Sequence changes in a nanobody modelled against an acyl carrier protein

The target is an acyl carrier protein from Alphaproteobacteria.

Target sequence: MNMDTVSERMSRVMAAKMQVAPDRITSSARLDELGATSIDMVETIMALEDEFKVEIPDAAAEKFHTVGDVEAFLSSRERMKRESSETAPGPNLAR

Starting nanobody (VHH), numbered sequentially rather than by an antibody scheme: EVQLVESGGGVVQPGGSLRLSCVASRIDVSLRPIAWYRQTPGNQRDWLATISSLGRLRYADSVKGRFTVSRDNAKNTVYLQMNSLRPEDTALYYCRDIIRGYWGQGTLVTVSS

Here is the predicted structure of the unmutated complex.
Amino acid sequence: MNMDTVSERMSRVMAAKMQVAPDRITSSARLDELGATSIDMVETIMALEDEFKVEIPDAAAEKFHTVGDVEAFLSSRERMKRESSETAPGPNLAR
Amino acid sequence: EVQLVESGGGVVQPGGSLRLSCVASRIDVSLRPIAWYRQTPGNQRDWLATISSLGRLRYADSVKGRFTVSRDNAKNTVYLQMNSLRPEDTALYYCRDIIRGYWGQGTLVTVSS
């Protein structure tokens, strides 16, 4: 098991960019309730892209309403990255 | 600490072009995402475009096809090439280091006949 989950990494970035306590960043929390302005959201998206080294298309970002939506997207992209690295024997013990 | 300085703003007729510069200090623009924003009077700042540390470019729909971001690593500078300018592009333009959250002071672009 990873000690730094997608959720933990996502929450750290969101807390920093939205200036909210990490315990407010729960899966059901609504992004507009976290007090994020539109600029905070754009910046949070870009910071998440940098943290996870993935692209978040505008079409996907428009569908984000809760923290859980963001987490689901990032988890999916992390899984796809693992699958695309299958040219090696696979990271059986990625720790 | 990071400093970003925008320049290149001015007055231009509709249909004209301008190139804005964002010169950075104390960071390497090739190693972090840099974005362009603008603010019109009485409104919030709008995101326009980003160049990621990997060189990926993104544009807001309102400027796609008219604006182009580029980077000159030797000069530690990010550019915004603005073509086919319209009166609604009149704004104060900022660049920003997304990760550190720093803003430049802005450069004014006025598009008017």

All structures and binding effects described here are computed predictions, and none has been measured.

The first candidate carries I98S in CDR3. In the starting binder, I98 rests against target E43 and M46 and makes a backbone hydrogen bond to target K17. Predicted binding is weaker, and the starting design remains the running best. The variant cannot be placed reliably on the target. Serine could still make a backbone hydrogen bond, so the likelier cost is the lost nonpolar bulk against the target helix.

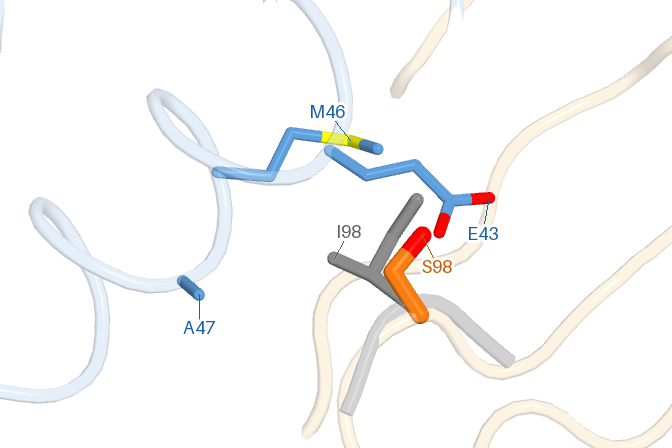
I98S near target E43, M46 and A47, with the old side chain in gray, the new one in orange and target residues in blue. These views use one predicted model apiece and draw its polar contacts as dashes; the description keeps to bonds found in a majority of the models.

The next candidate is P33L/L54W/I98L. Binder P33 in CDR1 touches target D50, L54 in CDR2 has no consistent partner, and I98 lies against target E43 and M46. The result is a predicted gain, and all three changes enter the running best. L33 reaches target M46 as well as D50, W54 meets the target loop at K53 and V54, and L98 keeps the contacts of the isoleucine. The binder also shifts: its S53 gains a backbone hydrogen bond to target D50 and its R56 a salt bridge to target E49, while its Y37 and R96 lose some packing. Broader nonpolar coverage may explain the gain, but this comparison credits no single change.

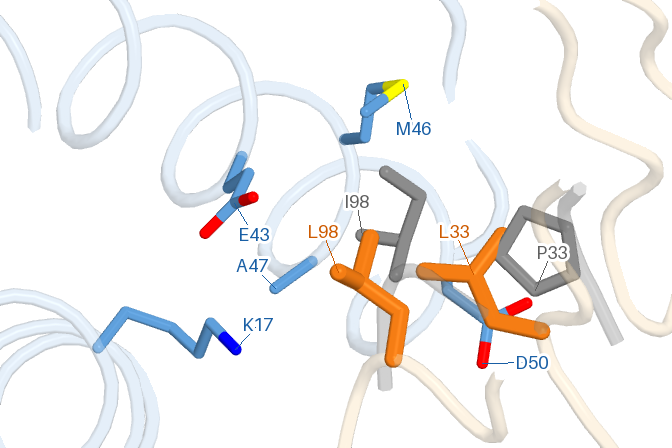
I98L and P33L, shown with target K17, E43, M46, A47 and D50.

L33R/R56L/R96H alters all three CDRs. Binder L33 contacts target M46 and D50, R56 forms salt bridges with target E49 and E55, and R96 pairs with target E43 while lying near the like-charged target K17. Predicted affinity is much lower, and the set is dropped. No dependable binding geometry emerges. A charge placed beside M46 or the loss of ion pairs could be responsible, but the effects cannot be separated.

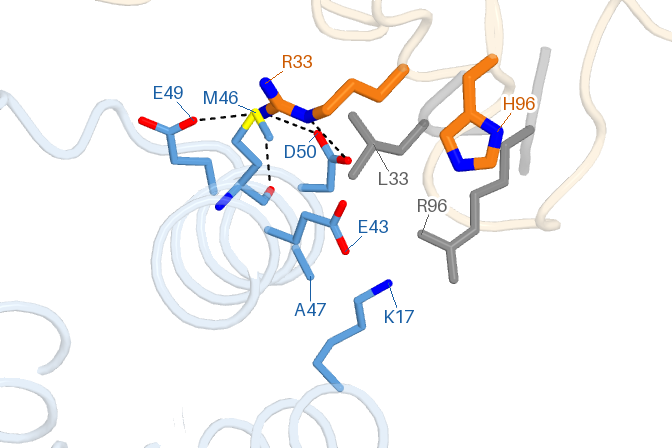
L33R and R96H among target K17, E43, M46, E49 and D50.

In L33F/L98G, two binder leucines that share target M46 are replaced. L33 also touches target D50, and L98 contacts target E43 and K17. The pair is predicted to be very damaging, so both leucines stay. The variant's contacts are uncertain. Glycine removes the side chain at 98 and may loosen CDR3, while a rigid ring at 33 may fit poorly against the helix.

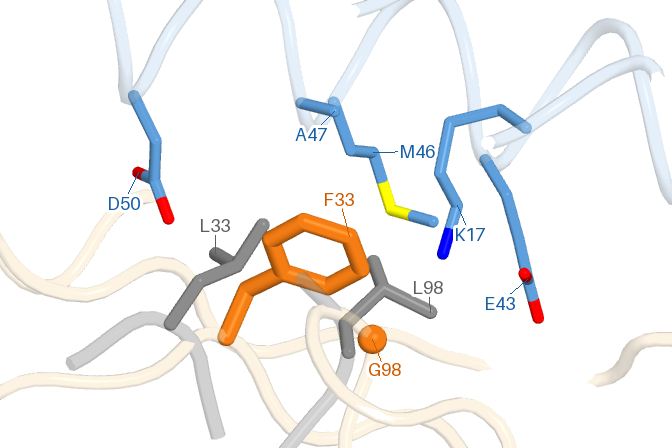
L33F and L98G beside target K17, E43, M46 and D50.

L33H/R96E replaces the binder leucine over target M46 and D50, together with the arginine that pairs with target E43. A large predicted loss follows, and neither change is kept. Although the complex cannot be modelled with confidence, glutamate at 96 would plausibly repel E43, outweighing any attraction to target K17. The more polar histidine at 33 may add to the cost.

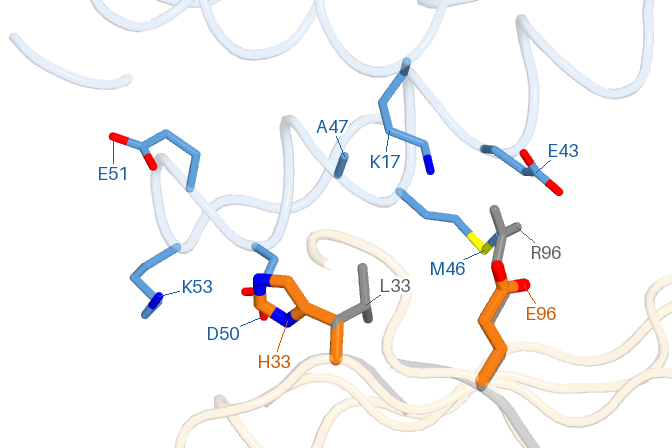
L33H and R96E laid onto the earlier design's pose, near target K17, E43, M46 and D50.

The single change I99A shortens a CDR3 side chain that sits against target A47. It is predicted to be very harmful, and I99 is retained. The alanine variant has no well-defined position on the target. Because A47 is itself small, the binder probably needs a longer nonpolar side chain to reach it and exclude water from this part of the helix.

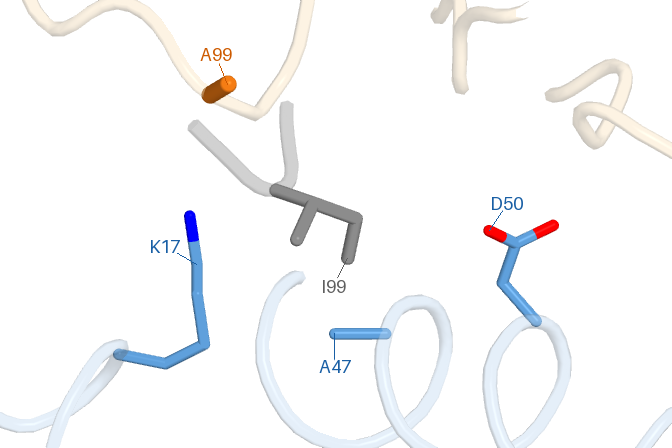
I99A with target K17, A47 and D50.

S53Y changes a CDR2 serine that hydrogen bonds to target D50 and K53, including a bond from its backbone to D50. Predicted binding is far weaker, leaving the running best as it is. The tyrosine's contacts cannot be assigned. It keeps a hydroxyl but holds it much farther from the backbone, so it probably cannot reproduce the short polar links of serine, and its ring may crowd the site.

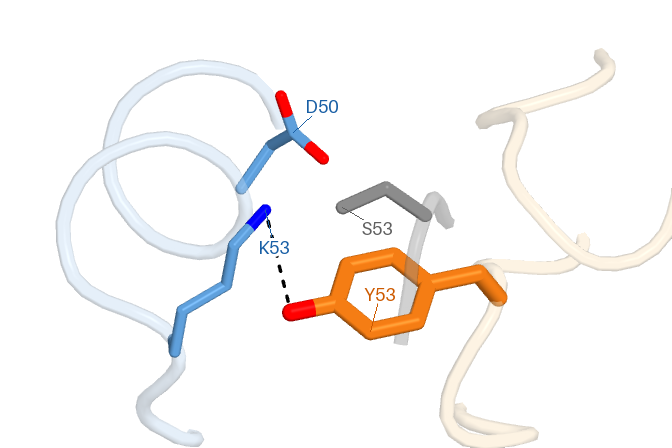
S53Y next to target D50 and K53.

R56L is next tested alone. This CDR2 arginine lies along target E49 and E55 and forms a salt bridge with each. The change is predicted to be advantageous and joins the running best. L56 still touches both glutamates without the salt bridges, while binder L33 loses its contact with target M46. The contacts do not readily explain the gain. One possibility is that exposed ion pairs barely repay the cost of shedding water and ordering a flexible arginine, whereas leucine supplies the packing more cheaply. The earlier loss with L33R/R56L/R96H therefore probably stems from one or both of the other changes.

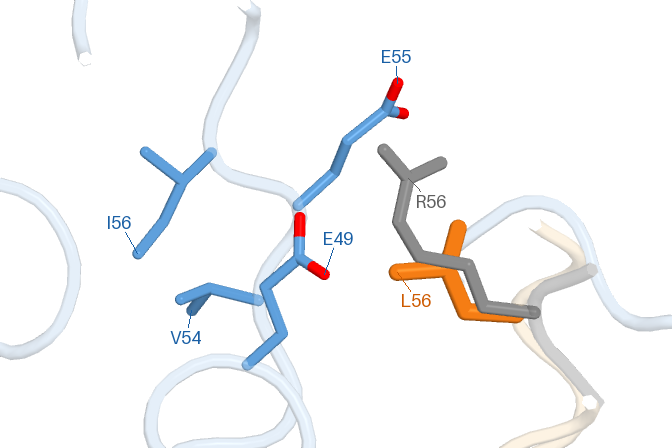
R56L alongside target E49, V54, E55 and I56.

W54L restores the starting residue at binder position 54. In the running best, the tryptophan lies against target K53 and V54 and hydrogen bonds to the backbone of target E49. The reversal brings a large predicted loss, so W54 stays. No trustworthy placement is found for the variant. Leucine lacks both the broad ring and the indole NH donor, which suggests that tryptophan contributes to the earlier gain from P33L/L54W/I98L.

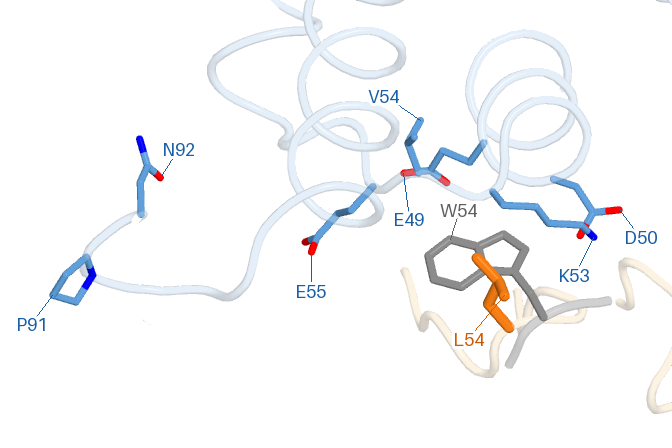
W54L with target E49, D50, K53, V54 and E55.

S53Y/G55T combines two CDR2 changes. Binder S53 hydrogen bonds to target D50, whereas G55 makes no lasting contact with the target. Predicted affinity is far lower, and the candidate is set aside. Its binding geometry is unresolved. S53Y alone already gives a large predicted loss and could account for this one, so the effect of threonine at 55 remains unknown.

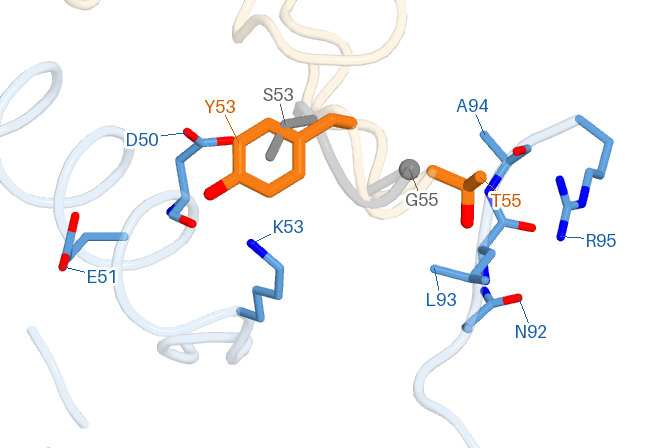
S53Y and G55T superimposed on the earlier design's pose, near target D50, E51 and K53.

R96S/L98N/I99V is confined to CDR3. Binder R96 pairs with target E43, L98 covers target E43 and M46 and bonds through its backbone to target K17, and I99 touches target A47. Together the changes are predicted to be highly damaging, and none is carried forward. S96 has no stable partner, N98 keeps the backbone bond and adds a hydrogen bond to K17 but loses the packing, and V99 only grazes K17 and A47. New contacts appear from binder L33, S53 and R58 to target M46, K53 and E49, respectively. These apparently cannot make up for the lost salt bridge and nonpolar contact in CDR3.

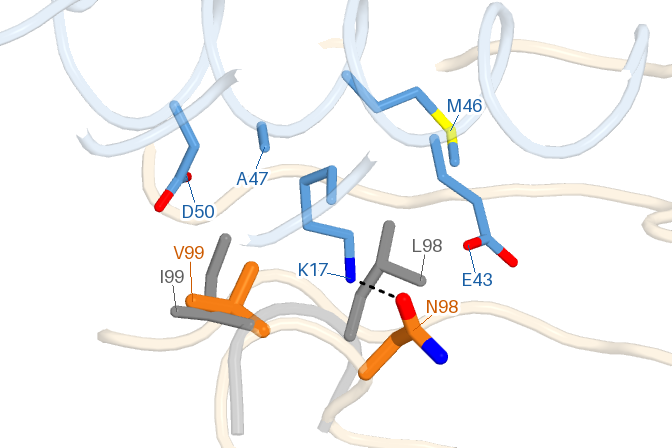
L98N and I99V facing target K17, E43, M46 and A47.

The following candidate is L33I/I51L/R58P. Binder L33 touches target D50, and I51 has no regular contact. Binder R58 lies against target M46, forms salt bridges with target E49 and D58, and hydrogen bonds to the backbone of target I56. Predicted binding is much weaker, and the running best stands. The new contacts cannot be established. Proline can make none of the arginine's polar interactions and may distort the strand, making it a plausible cause, though the other changes may contribute.

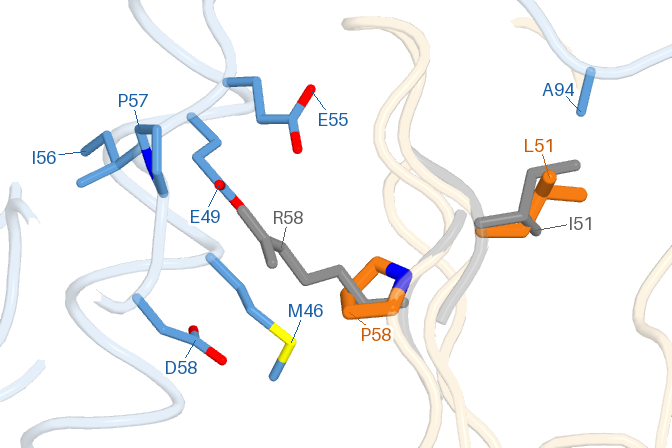
R58P and I51L laid onto the earlier design's pose, with target M46, E49, I56 and D58.

L57V/R58I places β-branched residues at adjacent binder positions. L57 does not steadily engage the target, while R58 contacts target M46, E49, I56 and D58. This pair is predicted to be very harmful and is discarded. The model gives no reliable arrangement of the complex. Isoleucine might still touch M46, but it offers neither a charge nor a side-chain hydrogen bond donor, so the loss may reflect the missing polar network.

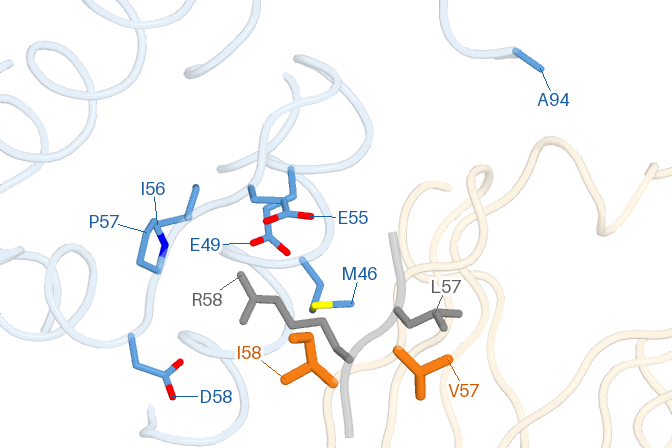
R58I and L57V near target M46, E49, I56 and D58.

T50R/W54F/R58I affects three contacting binder residues. T50 touches target M46, W54 engages target E49, K53 and V54, and R58 spans target M46, E49, I56 and D58. The outcome is a large predicted loss, and the running best is unchanged. How the variant would sit is unclear. Arginine may be too large and polar for position 50, phenylalanine lacks the indole donor, and isoleucine again removes the salt bridges at 58; any of these could matter.

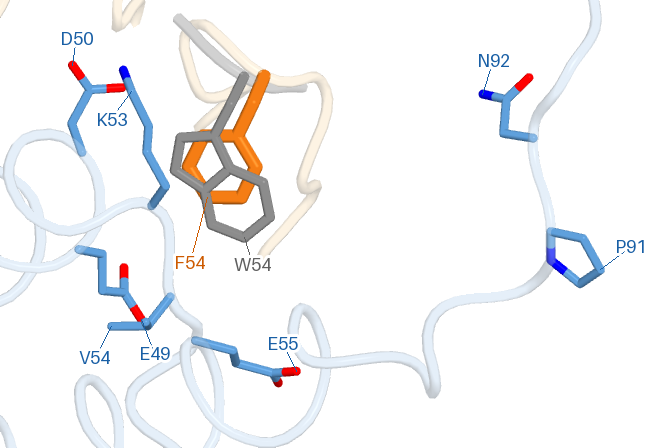
W54F beside target E49, D50, K53, V54 and E55.

W54V, on its own, replaces the binder tryptophan that covers target K53 and V54 and bonds to the backbone of target E49. Predicted affinity is much lower, so tryptophan is kept. The valine touches only target K53. Elsewhere, binder L33, W47 and S53 gain contacts with target M46, I39 and K53, respectively. Together with W54L, this suggests that nonpolar character alone is insufficient here, and that the ring's reach, its hydrogen bond or both are needed.

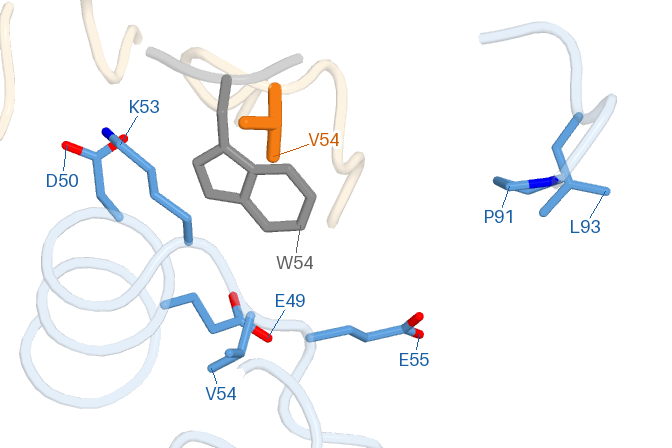
W54V among target E49, D50, K53, V54 and E55.

T50A/S52L replaces two small hydroxyl-bearing residues in CDR2. Binder T50 rests against target M46, and S52 only brushes target D50. Predicted binding is much stronger, and this candidate becomes the running best. A50 keeps the M46 contact, and L52 settles against target E49 and D50. Binder L33 regains target M46 and framework W47 reaches target I39, although binder R58 loses its salt bridge to target D58. Leucine probably fills an underused space, and alanine may let the helix sit closer, but neither change is tested alone.

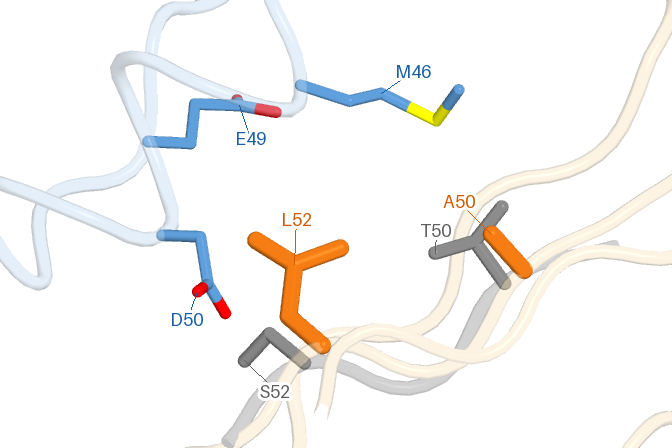
S52L and T50A with target M46, E49 and D50.

The best design overall is P33L/T50A/S52L/L54W/R56L/I98L. It shows a large predicted gain over the starting nanobody, and its interface is modelled with confidence.

Final sequence: EVQLVESGGGVVQPGGSLRLSCVASRIDVSLRLIAWYRQTPGNQRDWLAAILSWGLLRYADSVKGRFTVSRDNAKNTVYLQMNSLRPEDTALYYCRDLIRGYWGQGTLVTVSS

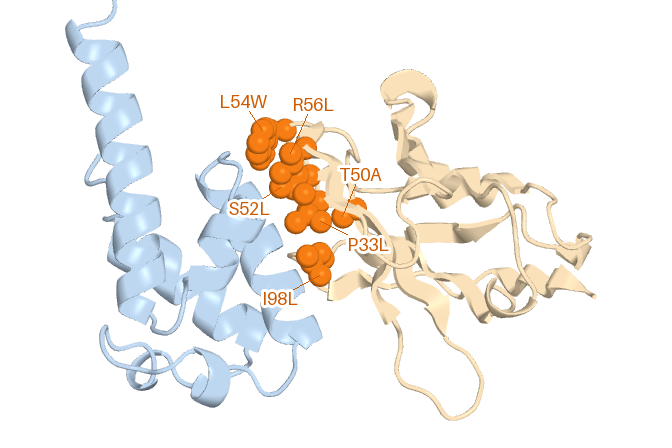
The whole final complex, with the target in pale blue, the binder in pale orange and the side chains that differ from the start as orange spheres.

Against this target, the predictions favor a binder that covers the helix from I39 to D50 and the following loop with mostly nonpolar side chains, supported by specific polar contacts. Binder L33, W47, A50 and L98 gather around target M46, I99 reaches target A47, and framework Y37 contacts target I39 and hydrogen bonds to target E43. Although the site is acidic, the best design uses leucines at 52 and 56 to lie against target E49, D50 and E55, and leucine is preferred to a salt-bridging arginine at 56. Single changes also support tryptophan at 54, a compact hydrogen-bonding serine at 53 and a substantial nonpolar residue at 99.

The predictions further favor keeping binder R58 and R96, paired with target E49 and E43, although that evidence comes only from combined changes. They argue against shrinking the side chains at 54, 98 or 99, making 98 polar, or placing a bulky ring at 53. Charged or aromatic residues at 33 and arginine at 50 appear only in combinations with large predicted losses, and so merit caution.